# Fitting a nanobody to an acidic helical surface

A helical surface rich in carboxylates poses an awkward chemical problem. A binder must compensate the charged groups for any water it displaces, while finding nonpolar contact among small alanines and the carbon stems of longer side chains. The target here, a transposase IS701-like DDE domain-containing protein from Actinomycetes, presented such a surface.

Target sequence: MSQKSDRQQAREAVAAYHEAELAELVAHVAEAIDRFRSDELKVFGVDEVLFQYSRAAKELWKFCNVGNVQVTAGQLHGAPPIDWWERGTPRRTRRPVEEVPTSELE

Starting nanobody: QVQLQESGGGLVQAGGSLRLSCAASGQTSSLKSMGWFRQAPGKEREFVALITRSLGTTYYADSVQGRFTISRDNAETTVYLQMNSLKPEDTAVYYCAAGRRLAARTAEQIDYWGQGTQVTVSS

A model of the two together, with the target as the first chain:
């Protein structure tokens, strides 16, 4: 069995996955820009989407480029599929001093 | 994992209106868009309307723009298609469609389909 062939196939699979998932993240940005142009979303709303995009794209890049590509290739079709957009959602921190309204508990 | 149930189809005179509903159940948190396709006899299934979960953005096929309105409930698990100024050309089976992609506007991009509901517009 050729290790080169398996590694090459893994690189191609991860690259295709990266492109497809990145295109989905870009679709969120395109949606925000369309709504900004139609005056349905204001500039700070666009900024929030761009920030979430930046965080999500970074997590996706790390998944596709950090570590052993053959291991990554084995993980591309997990169930449930990874929702990269949601990985860009800001995290909340807990602290004993600040009070969190009940509606923020998750 | 997601089930879609349509309702609201029927027979209507040209110029009339109908409202279709589609309720999603199951693992609905994975859905990024919901919408409607239609298929007339002897034709391919075609895109009608889509609403995104993220920002609630709506997209329409050119043939229905200005006559049809897609909307959703506050829980984002039911979508509606208000069809006004109906024409005989709108006669088709209407399918609820849902996907894990934000802008799933082709049949190949759809992950879940409903059973379809018949809309017939008589002249």
């Amino acid at each position: 069995m050729s290790q080169k062939s398996d590694r090459q196939q893994a690189r191609e699979a991860v690259a295709a996955y990266h492109e497809a998932e990145l295109a989905e993240l870009v679709a969120h940005v395109a949606e925000a820009i369309d709504r900004f142009r139609s005056d349905e979303l204001k500039v700070f709303g666009v900024d929030e989407v761009l920030f979430q995009y930046s965080r999500a794209a970074k997590e996706l890049w790390k998944f596709c480029n950090v570590g052993n590509v053959q291991v990554t290739a084995g993980q591309l079709h997990g169930a449930p599929p990874i929702d990269w957009w949601e990985r860009g959602t800001p995290r909340r921190t807990r602290r004993p001093v600040e009070e969190v309204p009940t509606s923020e508990l998750e | 994992q997601v089930q879609l149930q349509e309702s609201g189809g029927g027979l209507v005179q040209a110029g009339g209106s109908l409202r279709l509903s589609c309720a999603a159940s199951g693992q609905t948190s994975s859905l990024k868009s919901m919408g409607w396709f239609r298929q007339a006899p002897g034709k391919e299934r075609e895109f009608v309307a889509l609403i995104t979960r993220s920002l609630g953005t709506t997209y329409y096929a050119d043939s229905v723009q200005g006559r049809f309105t897609i909307s959703r409930d506050n829980a984002e698990t039911t979508v509606y298609l208000q069809m006004n100024s109906l024409k005989p050309e709108d006669t088709a089976v209407y399918y609820c469609a849902a996907g894990r992609r934000l802008a799933a506007r082709t049949a190949e991009q759809i992950d879940y389909w409903g059973q379809g509901t018949q809309v017939t517009v008589s002249s």

All structures were computed, and every change in binding reflects a prediction about the modelled interface, not a measurement.

In the starting binder's CDR2 loop, T52, S54 and T57 hydrogen-bonded to target E31, T57 also bonded to target R35, and L55 lay against target E31, A32 and R35. In CDR3, R101 formed a salt bridge with target E21, and L102 rested on target A27, H28 and E31. In CDR1, binder K32 paired with target D83. Each mutant was built from, and compared with, the best design so far, called the incumbent.

## Mutant 1

All told, the S54→Y + L55→D + T57→E + R101→Y mutant was predicted to bind far more weakly than the starting design. It could not be placed reliably on the target. Plausibly, the new carboxylates were repelled by target E31, while tyrosine could not replace the salt bridge from R101 to target E21.

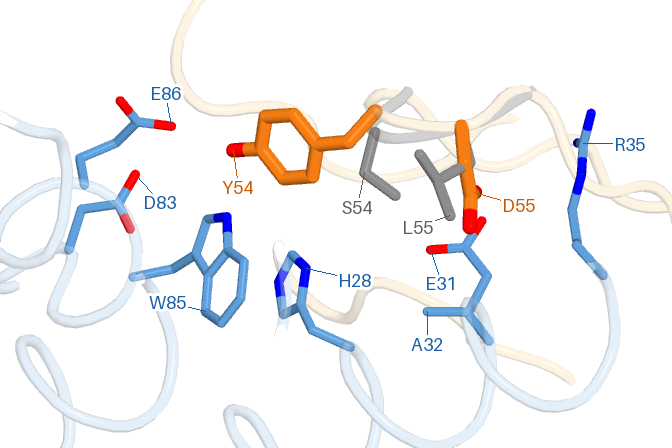
S54→Y + L55→D overlaid on the earlier pose near target E31, A32 and R35, with old side chains gray, new ones orange and target residues blue. In every panel, a dashed line is a polar contact in that particular model; the text goes by what most predictions agree on, which may be fewer bonds.

## Mutant 2

Introducing S54→R + L55→I + Y59→F + L102→I brought a steep decline in predicted binding. No dependable pose emerged. Arginine may have been too long for the space beside target E31, or isoleucine at 102 the wrong shape for target A27 and H28.

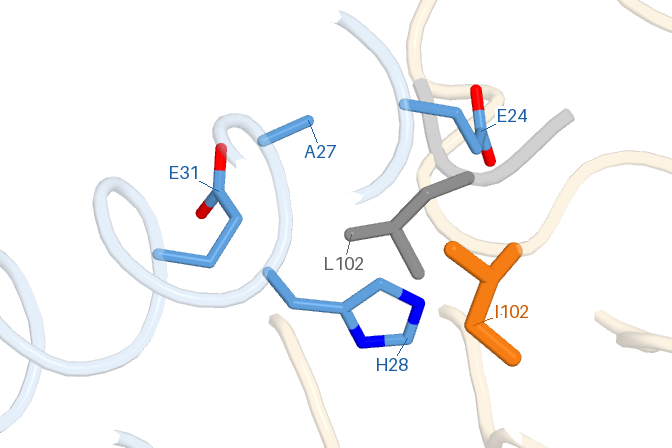
L102→I beside target E24, A27, H28 and E31.

## Mutant 3

The binder bearing L55→I + Y59→F + G99→A + D111→A was predicted to hold the target better, and became the incumbent. Y59 had only grazed target E31 and D34, whereas F59, lacking the hydroxyl, settled on target A27 and A30, whose methyl groups suit a nonpolar ring. I55 still lay against target E31 and R35. CDR3 positions 99 and 111 made no lasting contact before or after.

The pose also shifted. Binder T57 exchanged its hydrogen bonds to target E31 and R35 for bonding to D34 and packing against A30 and D34, and binder K32 lost its salt bridge. No single replacement could be credited.

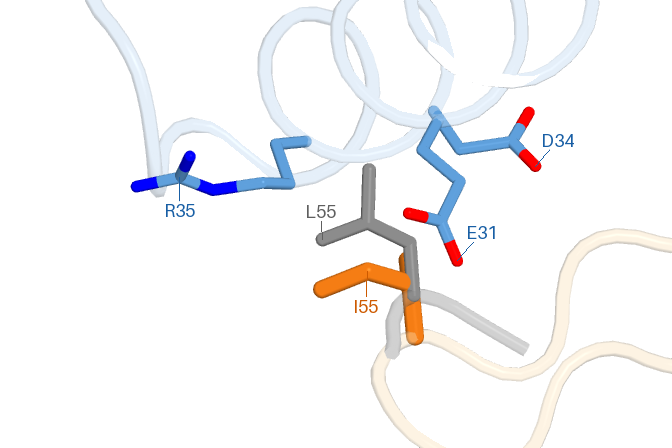
L55→I, with the binders superposed, near target E31, D34 and R35.

## Mutant 4

For predicted binding, T52→Y + A103→L was very harmful. T52 had bonded to and packed against target E31, which tyrosine merely brushed. In CDR3, L103 kept alanine's packing with target A23 and backbone bond to E24, and also reached A27. However, binder T57 lost its hold on target A30 and D34, suggesting that CDR2 had been displaced.

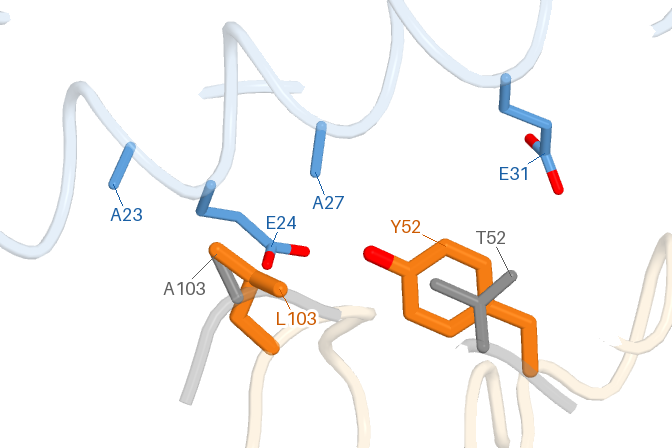
T52→Y + A103→L with target A23, E24, A27 and E31.

## Mutant 5

The F59→Y + L102→I mutant was expected to bind much more weakly than the incumbent. Its placement was uncertain. Restoring a hydroxyl near target A27 and A30, or moving the branch point of residue 102 nearer the backbone, may have spoiled the packing.

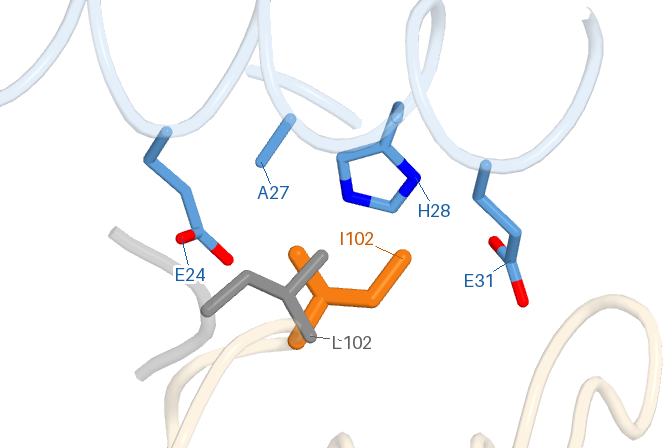
L102→I near target E24, A27, H28 and E31.

## Mutant 6

With I55→L + L102→P + A103→L + A111→E came a sharp fall in computed binding. The model found no convincing pose. Proline lacks an amide hydrogen and could have disrupted the backbone bond from binder position 102 to target E24.

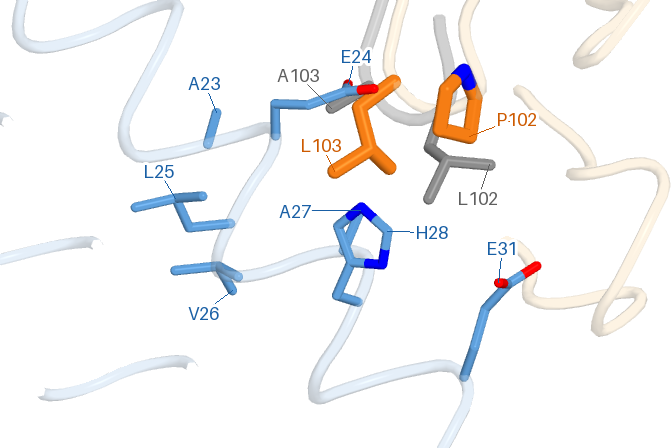
L102→P + A103→L overlaid on the earlier pose near target A23, E24, A27 and H28.

## Mutant 7

The binder carrying T57→F + R101→K was predicted to adhere far worse than the incumbent. Its contacts could not be assigned. Phenylalanine could not supply threonine's hydrogen bond to target D34. Lysine kept the charge but lacked the broad guanidinium group with which R101 had engaged target E21, E24 and the backbone of A20.

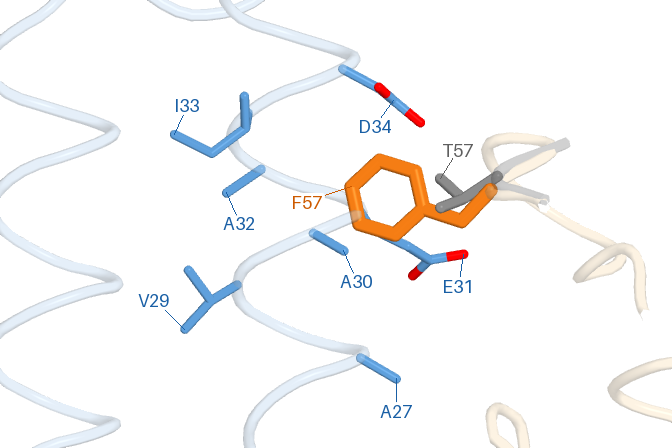
T57→F overlaid on the earlier pose near target A30, E31 and D34.

## Mutant 8

For modelled binding, T57→I + L102→P was severely damaging. No reliable complex resulted, but both replacements removed hydrogen-bond donors: the threonine hydroxyl near target D34 and the backbone amide near target E24.

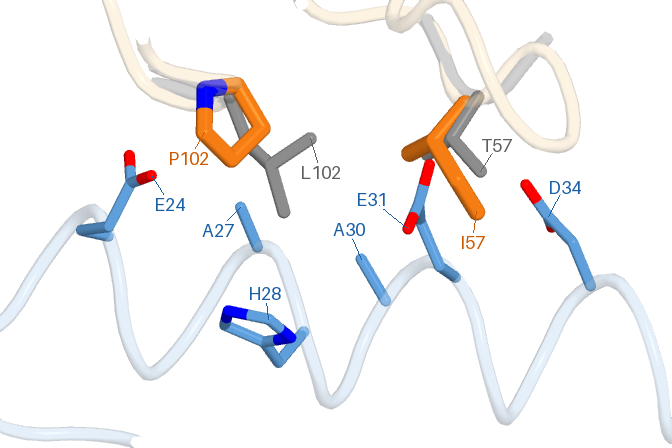
T57→I + L102→P overlaid on the earlier pose near target E24, H28 and D34.

## Mutant 9

Overall, the T52→L + I55→L + L102→G + A103→R mutant bound far more weakly in the prediction. Its pose was unresolved. Leucine at 52 had no hydroxyl for target E31, and glycine at 102 no side chain to cover target A27 and H28; either loss could have mattered.

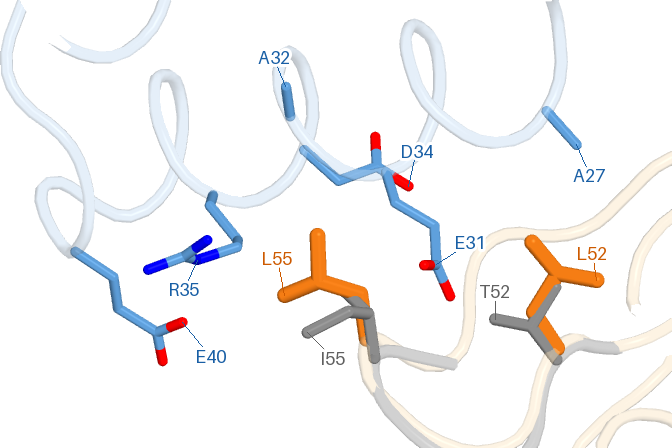
T52→L + I55→L overlaid on the earlier pose near target A27, E31 and R35.

## Mutant 10

Introducing T52→I + I55→L + R101→Y + L102→M produced a large drop in expected binding. No trustworthy pose was obtained. The binder had given up a hydroxyl facing target E31 and a positive charge facing target E21 and E24, probably leaving those acids poorly compensated.

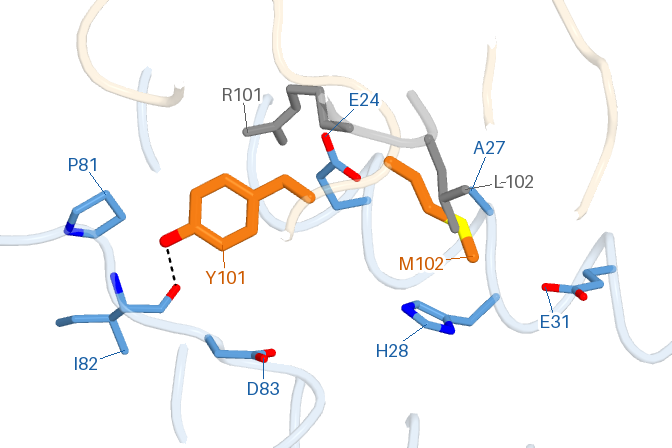
R101→Y + L102→M with target E24, H28, E31 and D83.

## Mutant 11

The binder bearing T52→S + I55→L + F59→S + L102→T was computed to attach much less well than the incumbent. Its position remained uncertain. Small polar residues at 59 and 102 would presumably have withdrawn much of the nonpolar cover around target A27.

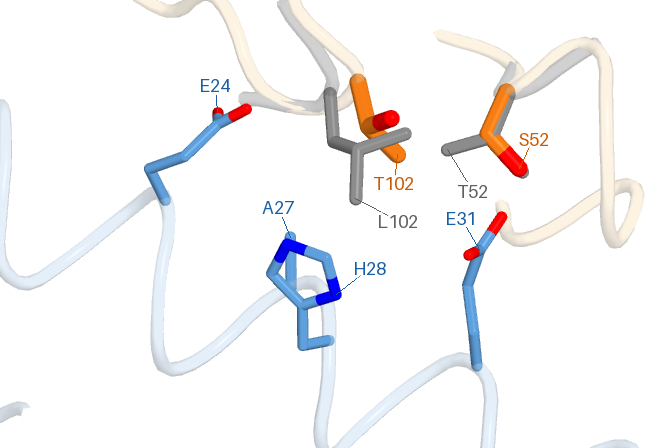
T52→S + L102→T overlaid on the earlier pose near target A27, H28 and E31.

## Mutant 12

For predicted affinity, I55→L + L102→V + A103→L + A111→Q was strongly detrimental. Valine, though nonpolar, may have been too short to span target E24 to E31 as L102 had. Without a credible pose, this remained conjecture.

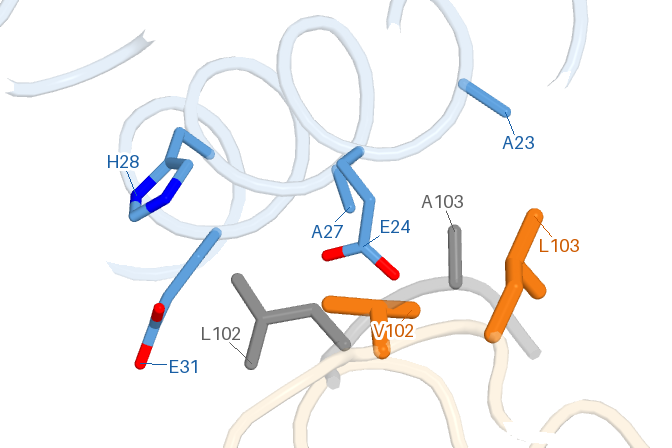
L102→V + A103→L with target A23, E24, A27 and H28.

## Mutant 13

All told, the A103→V + Q109→F mutant was predicted to bind far less tightly. V103 kept the backbone bond to target E24 but lost alanine's packing with A23. In CDR3, F109 lay against target A20, which glutamine had only skimmed. That gain apparently counted for little, as binder T52 also lost its packing with target E31, and binder T57 its contact with target A30 and bond to D34.

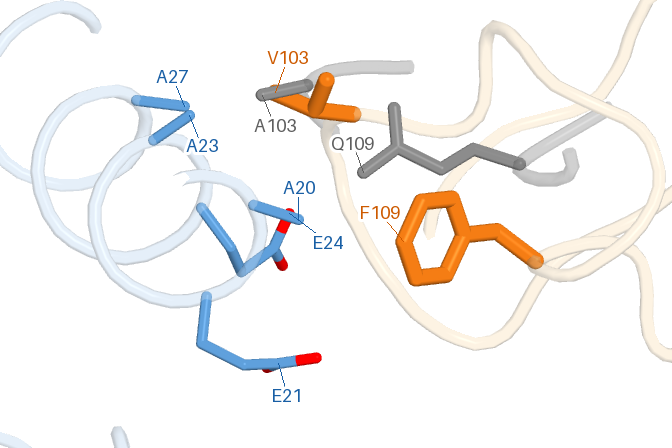
A103→V + Q109→F with target A20, A23 and E24.

## Mutant 14

Making S54→P + F59→W + R101→K + L102→M led to a pronounced decline in modelled binding. The complex was too uncertain to show why. Proline might have strained CDR2, while the other replacements reshaped side chains that had engaged target E21, A27 and H28.

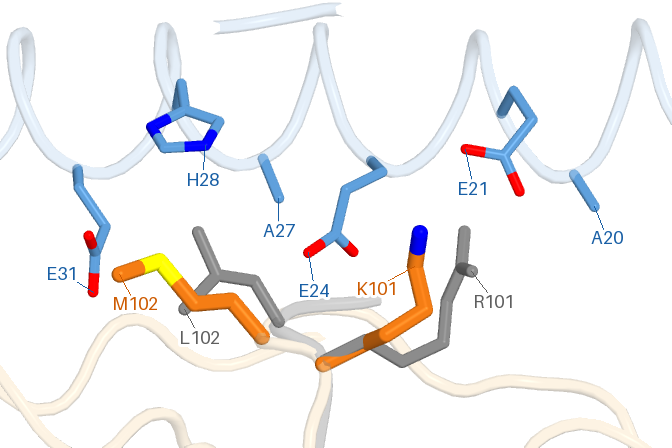
R101→K + L102→M overlaid on the earlier pose near target E21, E24 and H28.

## Mutant 15

The binder with T52→H + A103→H was predicted to hold about as well as the incumbent, which was retained. H52 preserved the hydrogen bond and packing with target E31 and also reached A27, while H103 kept alanine's contacts with target A23 and E24. Binder T57 lost its packing with target A30, and binder F59 with target A27, but the bond from T57 to target D34 survived. Larger residues could evidently be accommodated at 52 and 103.

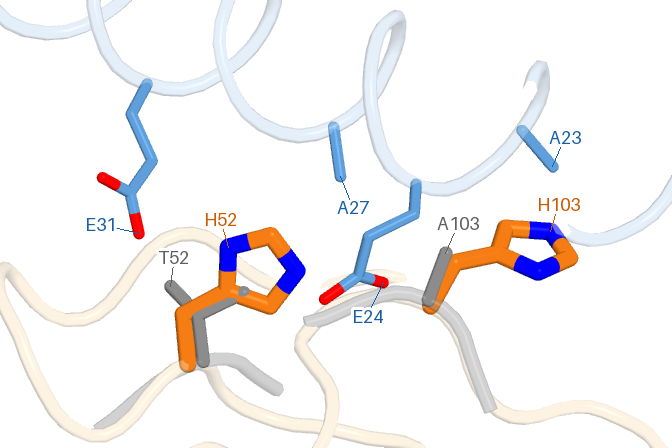
T52→H + A103→H with target A23, E24, A27 and E31.

## Mutant 16

For computed binding, T52→S + F59→S was very costly. S52 still bonded to target E31 but, lacking threonine's methyl group, no longer packed against it. S59 lost the ring's contacts with target A27 and A30. Binder T57 left target A30 and D34 and bonded to E31 instead, suggesting that hydrogen bonds to this glutamate could not substitute for packing.

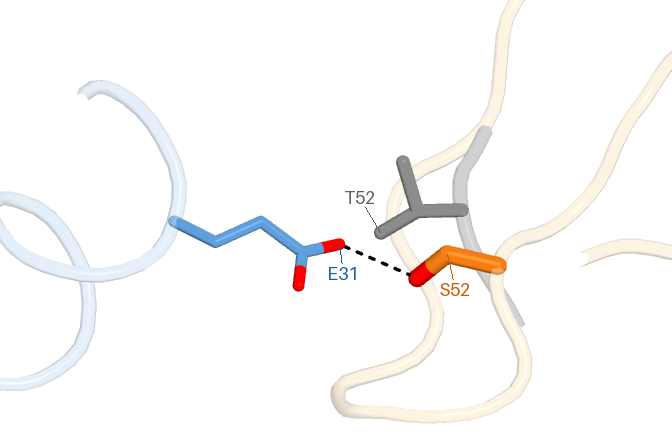
T52→S beside target E31.

## Mutant 17

The S54→R + I55→L mutant was expected to bind much more weakly. No clear pose explained this. Arginine might seem a natural partner for target E31, but it may have crowded the loop, or leucine may have fitted target E31 and R35 less well than isoleucine.

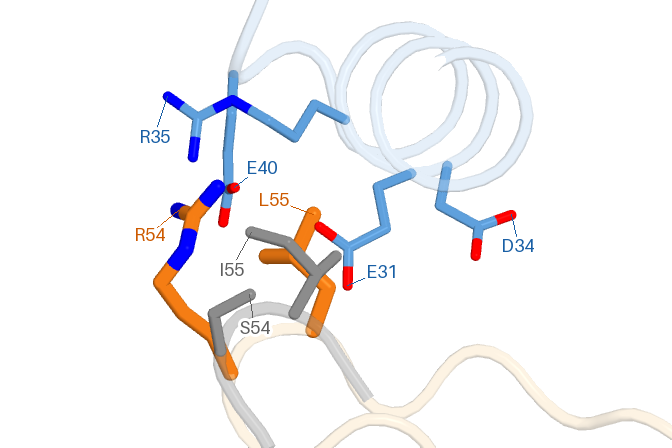
S54→R + I55→L with target E31, D34 and R35.

## Mutant 18

Introducing T57→L + F59→Y caused a large loss of predicted binding. The binder could not be positioned with confidence. It had lost a hydroxyl that bonded to target D34 and gained one near nonpolar target A27 and A30, plausibly a mismatch at both places.

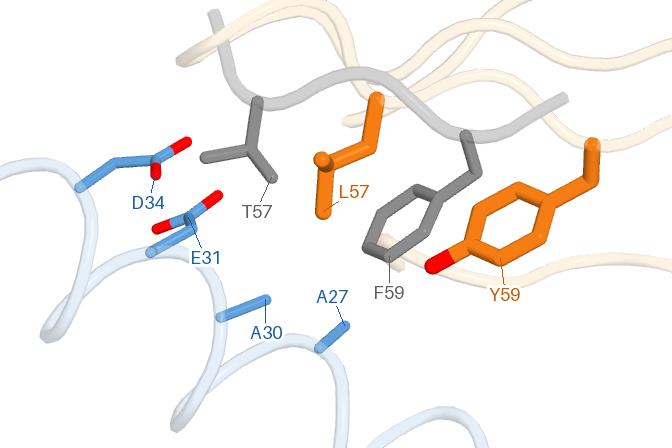
T57→L + F59→Y with target A27, A30, E31 and D34.

## Mutant 19

The binder bearing S54→A + T58→S was predicted to grip the target better than the incumbent, and succeeded it. Alanine gave up serine's hydrogen bond to target E31, and CDR2 position 58 made no persistent contact in either form. The contacts therefore did not explain the gain, although the bond from S54 appeared dispensable.

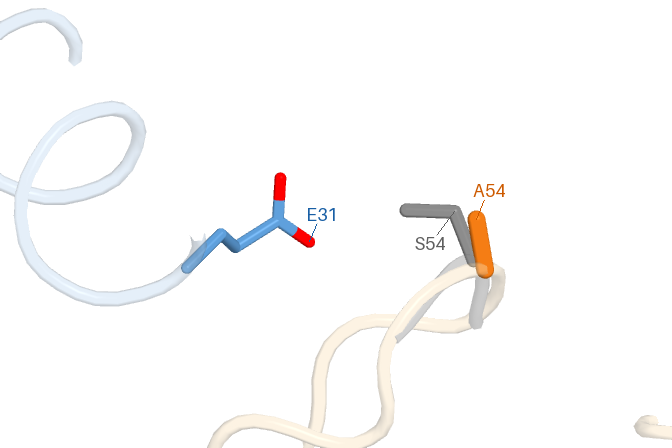
S54→A beside target E31.

## The resulting design

Mutant 19 was the best design overall, carrying S54→A + L55→I + T58→S + Y59→F + G99→A + D111→A. It was predicted to bind far better than the starting nanobody, with moderate confidence in the modelled interface.

Final sequence: QVQLQESGGGLVQAGGSLRLSCAASGQTSSLKSMGWFRQAPGKEREFVALITRAIGTSFYADSVQGRFTISRDNAETTVYLQMNSLKPEDTAVYYCAAARRLAARTAEQIAYWGQGTQVTVSS

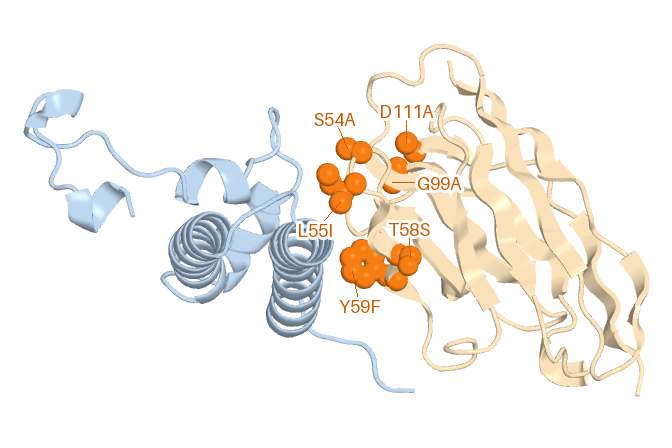
The final complex, with the target pale blue, the binder pale orange and side chains that differ from the start as orange spheres.

## What the target asks of a binder

In CDR3, the predictions favored arginine at 101 against target E21 and E24, leucine at 102 across target E24, A27, H28 and E31, and alanine at 103 on target A23, with the backbone of 102 and 103 free to bond to target E24.

In CDR2, they favored side chains that both packed and hydrogen-bonded: threonine at 52 for target E31, and at 57 for target D34. Histidines at 52 and 103 were tolerated together. Nonpolar residues completed the surface, with isoleucine at 55 along target E31 and R35 and phenylalanine at 59 over target A27 and A30, while position 54 stayed small.

The predictions disfavored mutants that replaced binder T57, R101 or L102, even conservatively, placed acids near target E31, or removed the ring at 59. Because replacements always came in groups, these preferences remained inferences. Together they pointed to a binder that meets the carboxylates with donors and positive charge while closely covering the alanines between them.